# Reading a nanobody interface, side chain by side chain

The surface our binder covers is mostly helical: two neighbouring stretches of helix offer leucines and serines, with positive charges at the edges and a tryptophan-bearing loop alongside. It belongs to a luciferase domain-containing protein from Thermomonosporaceae, and the binder is a 116-residue nanobody.

Target sequence: MRRGRRPRSVSYAELALGRFRDWPLTACRADCPPGRALSLDGRQIVHLHQGNLAEVLLTEQVARRLTEALTASGRVAIPPDTGWVQVHLDTESDLFLLQSLVSLAIKANAPVQGPSRRATTACPHVRPTRA

Starting nanobody: QVQLVESGGGLVQPGGRLRLSCAASGFTSIADFIQWYRQSPGTERELVAAILVALGLTDYGDSVKGRFTISRDNAKTTVYLEMNSLKPEDTATYYCSAFQDGKQYWGRGTQVTVSS

All structures and binding outcomes here are computed, and none has been checked by experiment. Numbering runs sequentially along each chain, without an antibody scheme. Each step is compared with the reference, the best design so far, which is initially the starting nanobody.

## 1. Leu52Met

Once Leu52Met is introduced, the predicted interaction with the target is essentially unaltered. In the binder's CDR2 loop, leucine and methionine both rest against target Ser100. They are similar in size and both nonpolar, which probably explains the tolerance. The reference keeps leucine.

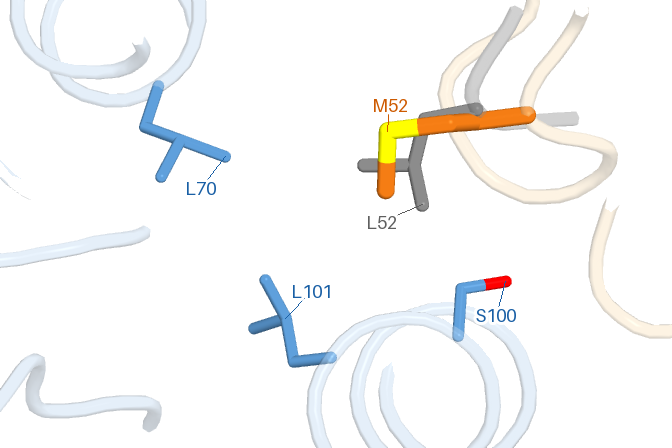
Leu52Met near target Leu70, Ser100 and Leu101, with the old side chain gray, the new one orange and target residues blue. Each close-up shows one of several predicted models, with close polar atoms joined by dashes; the description keeps to bonds found in a majority of the models.

## 2. Ala54Lys and Leu57Tyr

The variant with Ala54Lys and Leu57Tyr is predicted to bind far worse, and is dropped. In CDR2, Ala54 meets target Leu97, while Leu57 lies against target Ala69 and Leu70. The variant cannot be placed reliably on the target. Both replacements bring bulk and polarity to nonpolar contacts, so either could be responsible.

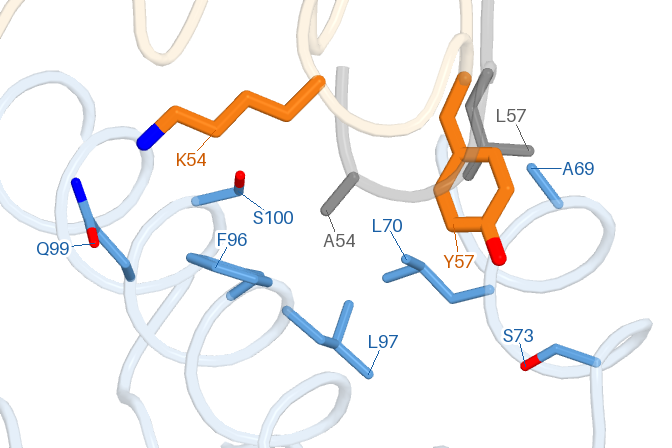
Ala54Lys and Leu57Tyr with target Ala69, Leu70, Phe96 and Leu97.

## 3. Asp59Gln

The Asp59Gln form is expected to grip the target less tightly. The binder's Asp59, in CDR2, makes a salt bridge with target Arg65. Glutamine is longer and neutral, and the variant's position becomes uncertain. We infer that the charge pair matters, and aspartate stays.

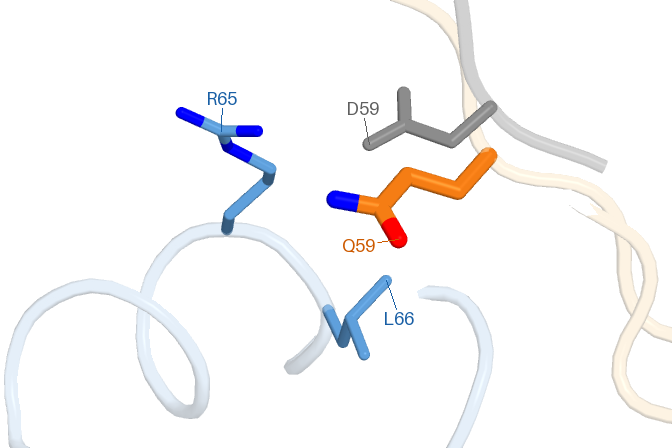
Asp59Gln beside target Arg65 and Leu66.

## 4. Phe33Glu and Gly102Tyr

In short, Phe33Glu with Gly102Tyr gives much worse predicted binding. Phe33, in CDR1, covers target Ser103, Leu104 and Lys107, while Gly102, in CDR3, grazes target Trp23, Pro24, Ser103 and Ile106. No dependable arrangement emerges for the variant. Losing a ring could hurt, as could crowding the space around glycine. Neither replacement is kept.

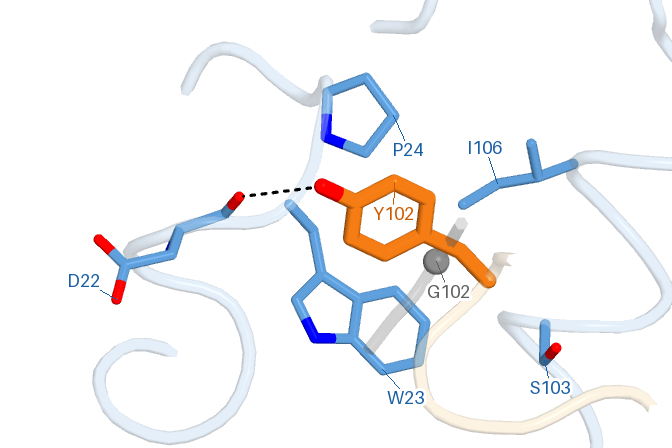
Gly102Tyr among target Trp23, Pro24, Ser103 and Ile106.

## 5. Leu55Ala

As far as predicted binding goes, Leu55Ala is detrimental. Leu55, in CDR2, reaches target Ser73 and Leu97, whereas alanine only brushes Leu97. The binder's Ala54 also loses its contact with that leucine, although framework Tyr37 settles against target Lys107. A methyl group seems too short to cover this patch, so leucine remains.

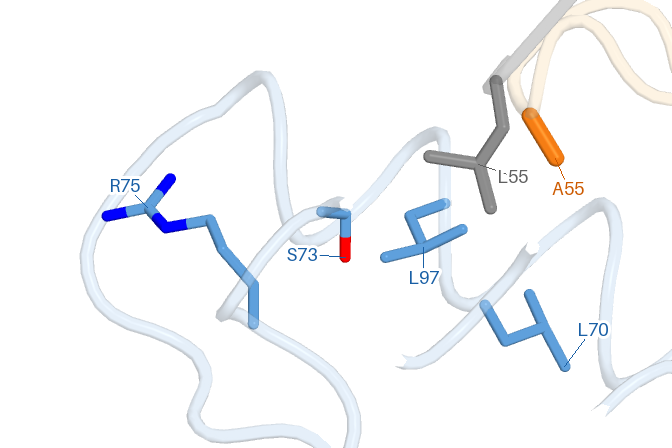
Leu55Ala near target Leu70, Ser73 and Leu97.

## 6. Ala54Leu

Ala54Leu is predicted to make the binder far less potent than the reference. Alanine fits against target Leu97, but with leucine the complex has no trustworthy geometry. Since the new side chain is still nonpolar, size is the likely problem, which would also fit step 2. Alanine is retained.

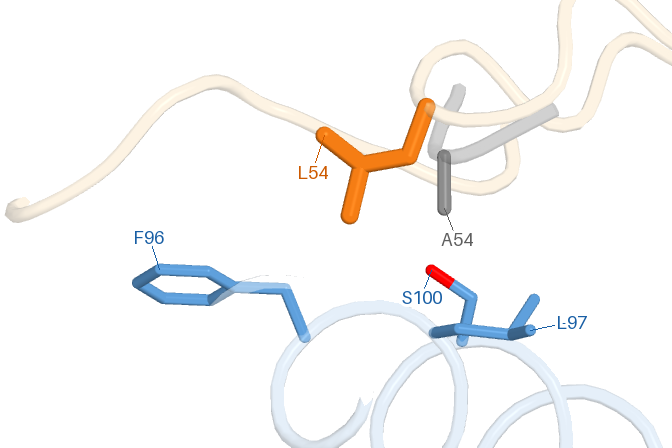
Ala54Leu facing target Phe96, Leu97 and Ser100.

## 7. Asp101Thr

With Asp101Thr in place, the modelled interaction stays about the same. Aspartate and threonine at this CDR3 position both lean on target Trp23, suggesting that the negative charge contributes little. The reference is unchanged.

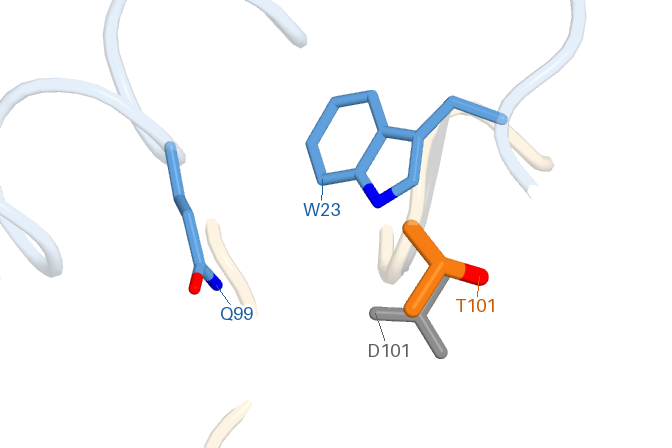
Asp101Thr near target Trp23 and Gln99.

## 8. Phe99Ile

The Phe99Ile variant is computed to bind far worse and is set aside. The binder's Phe99, in CDR3, lies over target Ser103 and Lys107. With isoleucine, the binding position is unresolved. A flat ring can cover the hydrocarbon stem of a lysine, and a smaller, branched side chain apparently cannot substitute.

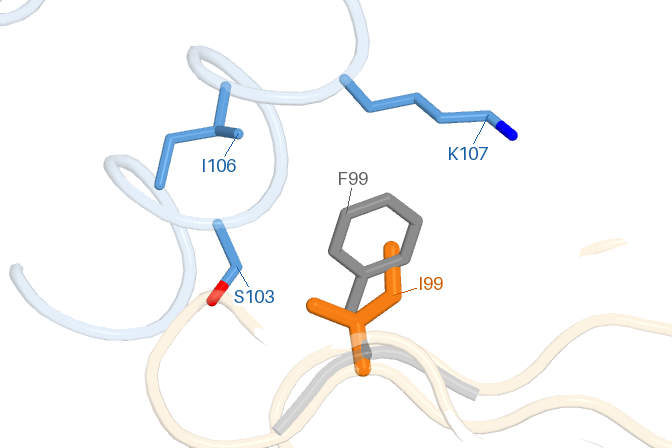
Phe99Ile with target Ser103, Ile106 and Lys107.

## 9. Phe33Trp and Ala54Val

The form carrying Phe33Trp and Ala54Val is predicted to hold the target less tightly, and is discarded. Both residues grow, one where the binder meets target Ser103, Leu104 and Lys107, the other at target Leu97. The new contacts cannot be read reliably. Step 6 makes valine a suspect, but tryptophan may contribute too.

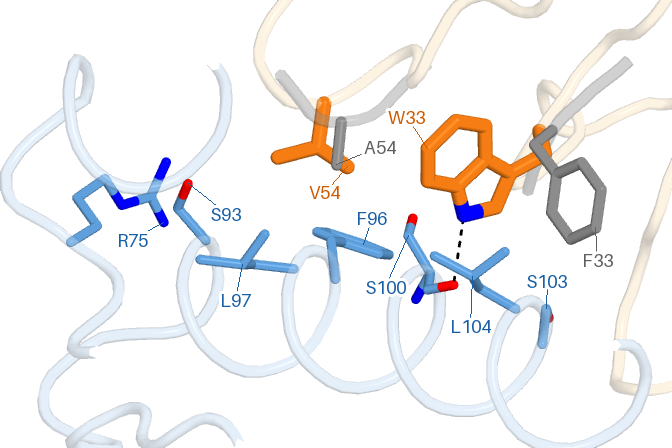
Phe33Trp and Ala54Val along target Leu97, Ser100, Ser103 and Leu104.

## 10. Phe33Gln and Leu52Ala

For Phe33Gln with Leu52Ala, the forecast is much worse binding. The binder gives up the ring against target Ser103, Leu104 and Lys107, and shortens the side chain against target Ser100. Its placement is again in doubt. Lost nonpolar surface is a plausible cause, though we cannot divide the blame. The reference stands.

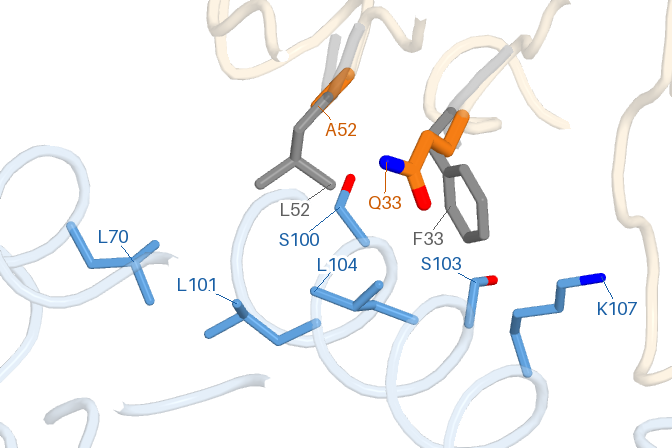
Phe33Gln and Leu52Ala, with the variant laid onto the earlier design's pose, near target Ser100, Ser103, Leu104 and Lys107.

## 11. Phe33Tyr and Asp101Gly

Together, Phe33Tyr and Asp101Gly are beneficial for predicted binding, and this variant becomes the reference. Tyrosine keeps a ring against target Leu104 and Lys107, though both it and the binder's Asp32 ease away from close packing with target Ser103. Glycine trades the firm contact with target Trp23 for light touches on Asp22, Trp23 and Pro24.

These contacts do not explain the gain. Removing an acid near target Asp22 might help, but step 7 did that without benefit, and neither replacement is tested alone.

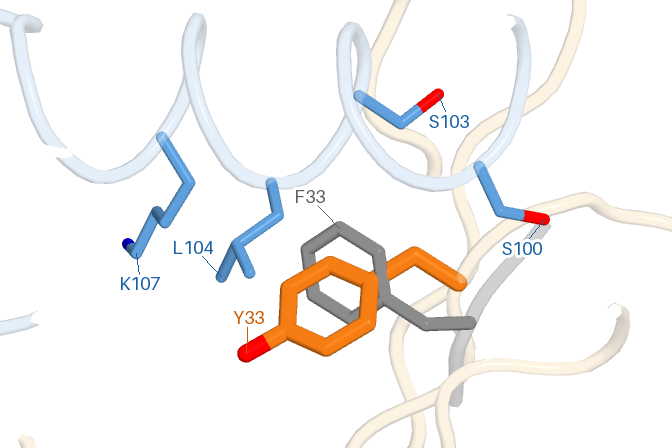
Phe33Tyr with target Ser100, Ser103, Leu104 and Lys107.

## 12. Lys103Arg

Lys103Arg is expected to make the binder more potent, and it joins the reference. In CDR3, lysine only skims target Pro24. Arginine rests against that proline and forms a hydrogen bond to the backbone of target Asp22. The charge is unchanged, so the gain probably comes from arginine's reach and its broad, hydrogen-donating tip.

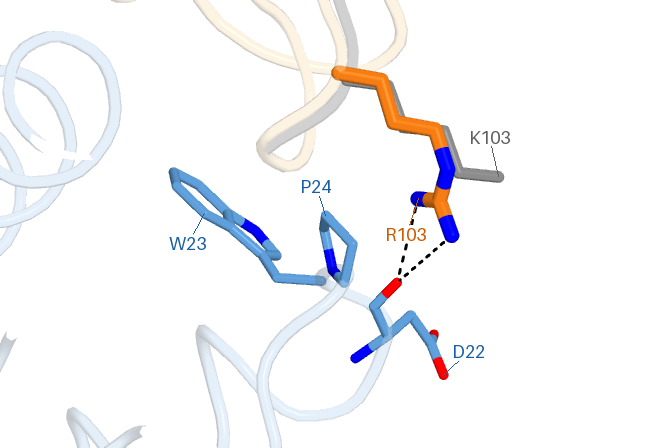
Lys103Arg beside target Asp22, Trp23 and Pro24.

## 13. Gln104Glu

Once Gln104Glu is added, the predicted interaction strengthens, and the replacement is carried forward. Glutamine at this CDR3 position hardly meets target Lys107. Glutamate lies along it and forms a salt bridge, while the binder's Leu52 gains contact with target Leu104. The two side chains have nearly the same shape, which points to complementary charge as the reason.

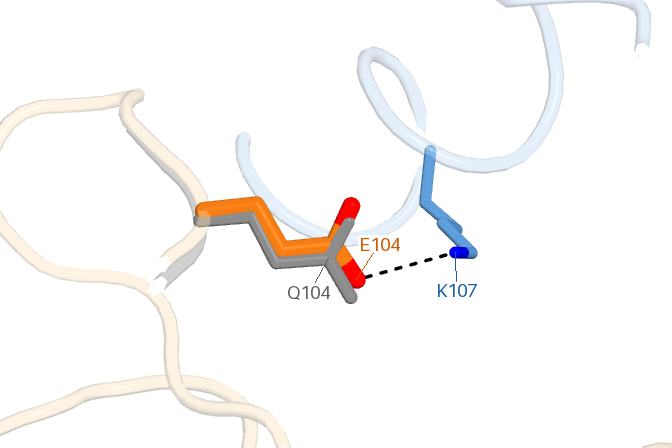
Gln104Glu and target Lys107.

## 14. Asp59Asn and Gly101Pro

The variant combining Asp59Asn and Gly101Pro is predicted to bind far worse, and is rejected. Asp59 touches target Arg65 and Leu66 and pairs with the arginine's charge, while Gly101 sits lightly by target Asp22, Trp23 and Pro24. No convincing complex is obtained. Neutralising the acid echoes step 3, but proline may also distort CDR3.

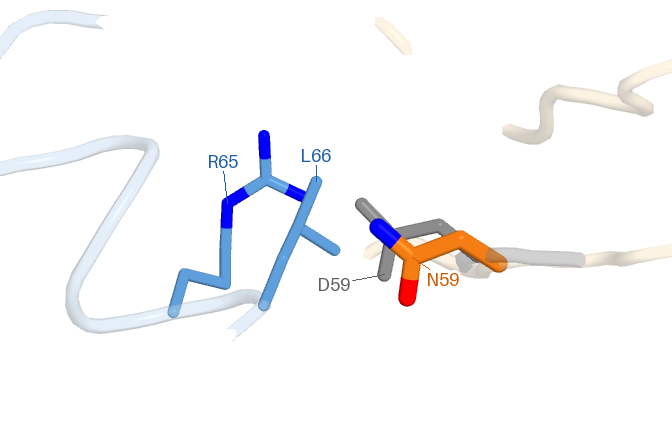
Asp59Asn, with the variant laid onto the earlier design's pose, beside target Arg65 and Leu66.

## 15. Phe99Tyr

The Phe99Tyr form has a looser predicted grip, so phenylalanine stays. In the reference, its ring contacts target Ser103, Ile106 and Lys107. Tyrosine loses Ile106, and the binder's Tyr37 and Glu104 no longer nestle against Lys107. The added hydroxyl seems to disturb a closely fitted cluster.

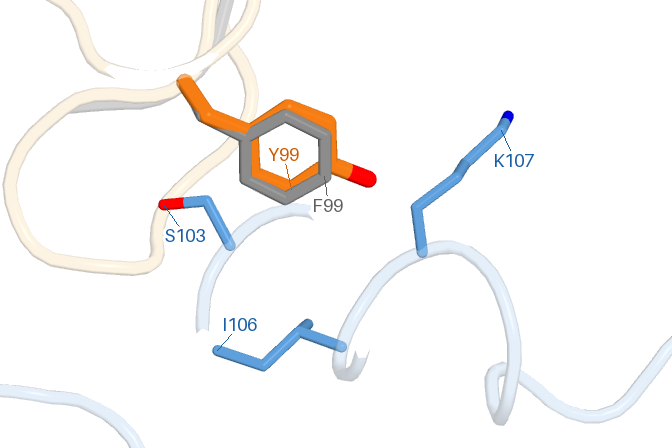
Phe99Tyr against target Ser103, Ile106 and Lys107.

## 16. Asp32Asn and Leu55Phe

Asp32Asn with Leu55Phe comes down to much worse predicted binding, and neither is adopted. In CDR1, asparagine keeps aspartate's packing against target Gln99 and Ser100 and its backbone hydrogen bond to Ser100, but loses the hydrogen bonds to target Gln99 and Ser103. Phenylalanine retains target Ser73 and Leu97 and adds Leu70, Val76 and Leu101.

A wider contact area is therefore no guarantee. The lost hydrogen bonds may outweigh it, or the ring itself may fit poorly.

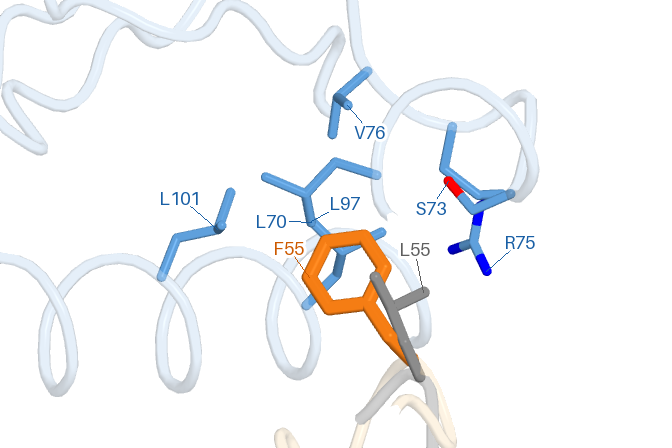
Leu55Phe among target Leu70, Ser73, Val76, Leu97 and Leu101.

## 17. Phe99Arg

For predicted binding, Phe99Arg is severely detrimental and is not kept. It removes the ring from target Ser103, Ile106 and Lys107, leaving the binder without a well-defined position. Repulsion between arginine and that lysine may add to the cost of lost packing.

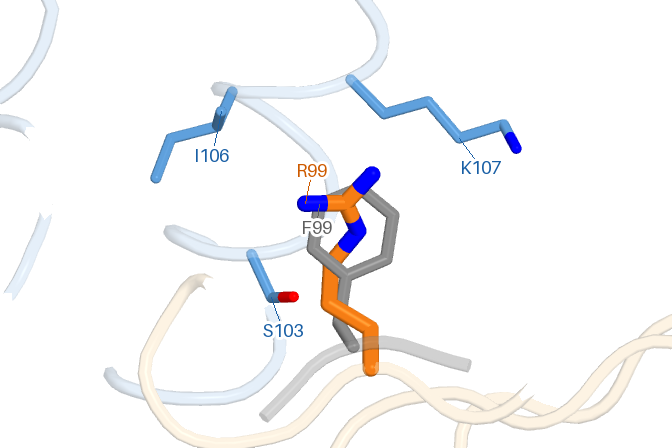
Phe99Arg near target Ser103, Ile106 and Lys107.

## 18. Phe99Glu

Phe99Glu is predicted to leave the binder far less potent than the reference, which stands. Glutamate touches target Lys107 and forms a salt bridge with it, but gives up the ring's contacts with target Ser103 and Ile106. The binder's Ala54 loses a backbone hydrogen bond to target Ser100, and Glu104 loses its packing against Lys107, although Asp32 regains contact with Ser103. Considering every replacement tried here, we infer that phenylalanine's shape and nonpolar surface are worth more than a charge pair.

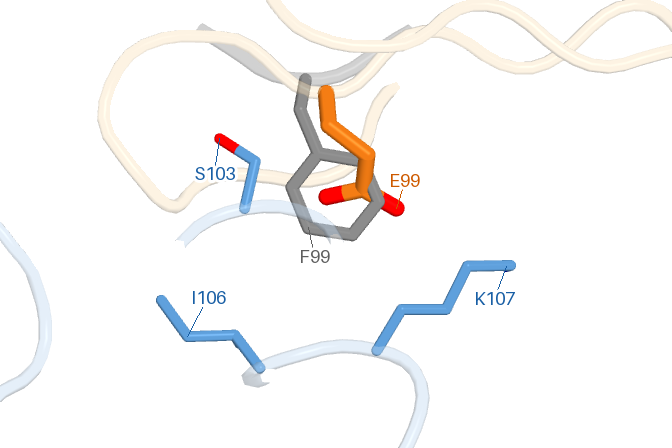
Phe99Glu beside target Ser103, Ile106 and Lys107.

## What this target wants from a binder

The best design is the reference from step 13, carrying Phe33Tyr, Asp101Gly, Lys103Arg and Gln104Glu. Its interface is modelled with confidence, and it is predicted to bind far better than the starting nanobody.

Final nanobody: QVQLVESGGGLVQPGGRLRLSCAASGFTSIADYIQWYRQSPGTERELVAAILVALGLTDYGDSVKGRFTISRDNAKTTVYLEMNSLKPEDTATYYCSAFQGGREYWGRGTQVTVSS

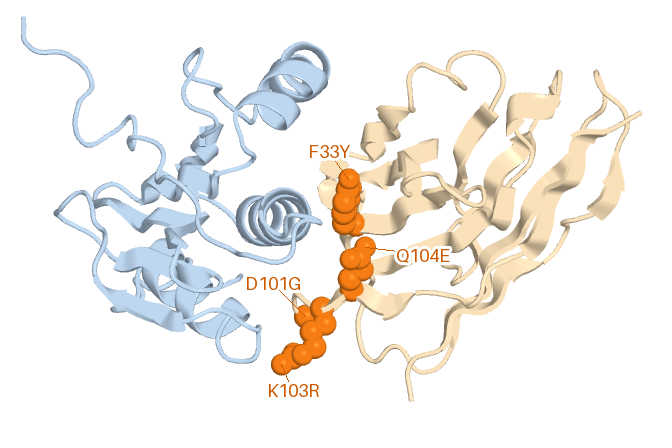
The whole final complex, with the target pale blue, the binder pale orange and side chains that differ from the start as orange spheres.

The predictions favor surrounding target Lys107 with rings and a negative charge. The binder's Tyr33, Tyr37 and Phe99 lie against it, Tyr37 adds a hydrogen bond, and Glu104 supplies a salt bridge, perhaps also offsetting the like charge of nearby binder Arg45.

Along the target's leucines, they favor nonpolar side chains of matched size: a small alanine at binder position 54, leucine at 55 and 57, and leucine or methionine at 52. Polar anchors complete the interface, with binder Asp59 pairing with target Arg65, Arg103 reaching the backbone of target Asp22, and Asp32 bonding to target Gln99 and Ser103. Binder position 101 appears to need no charge.

The predictions argue against replacing the binder's Phe99, enlarging Ala54, trimming Leu55 or neutralising Asp59. They also disfavor variants that lose the ring at binder position 33 or the acid at 32, though that evidence comes only from paired replacements.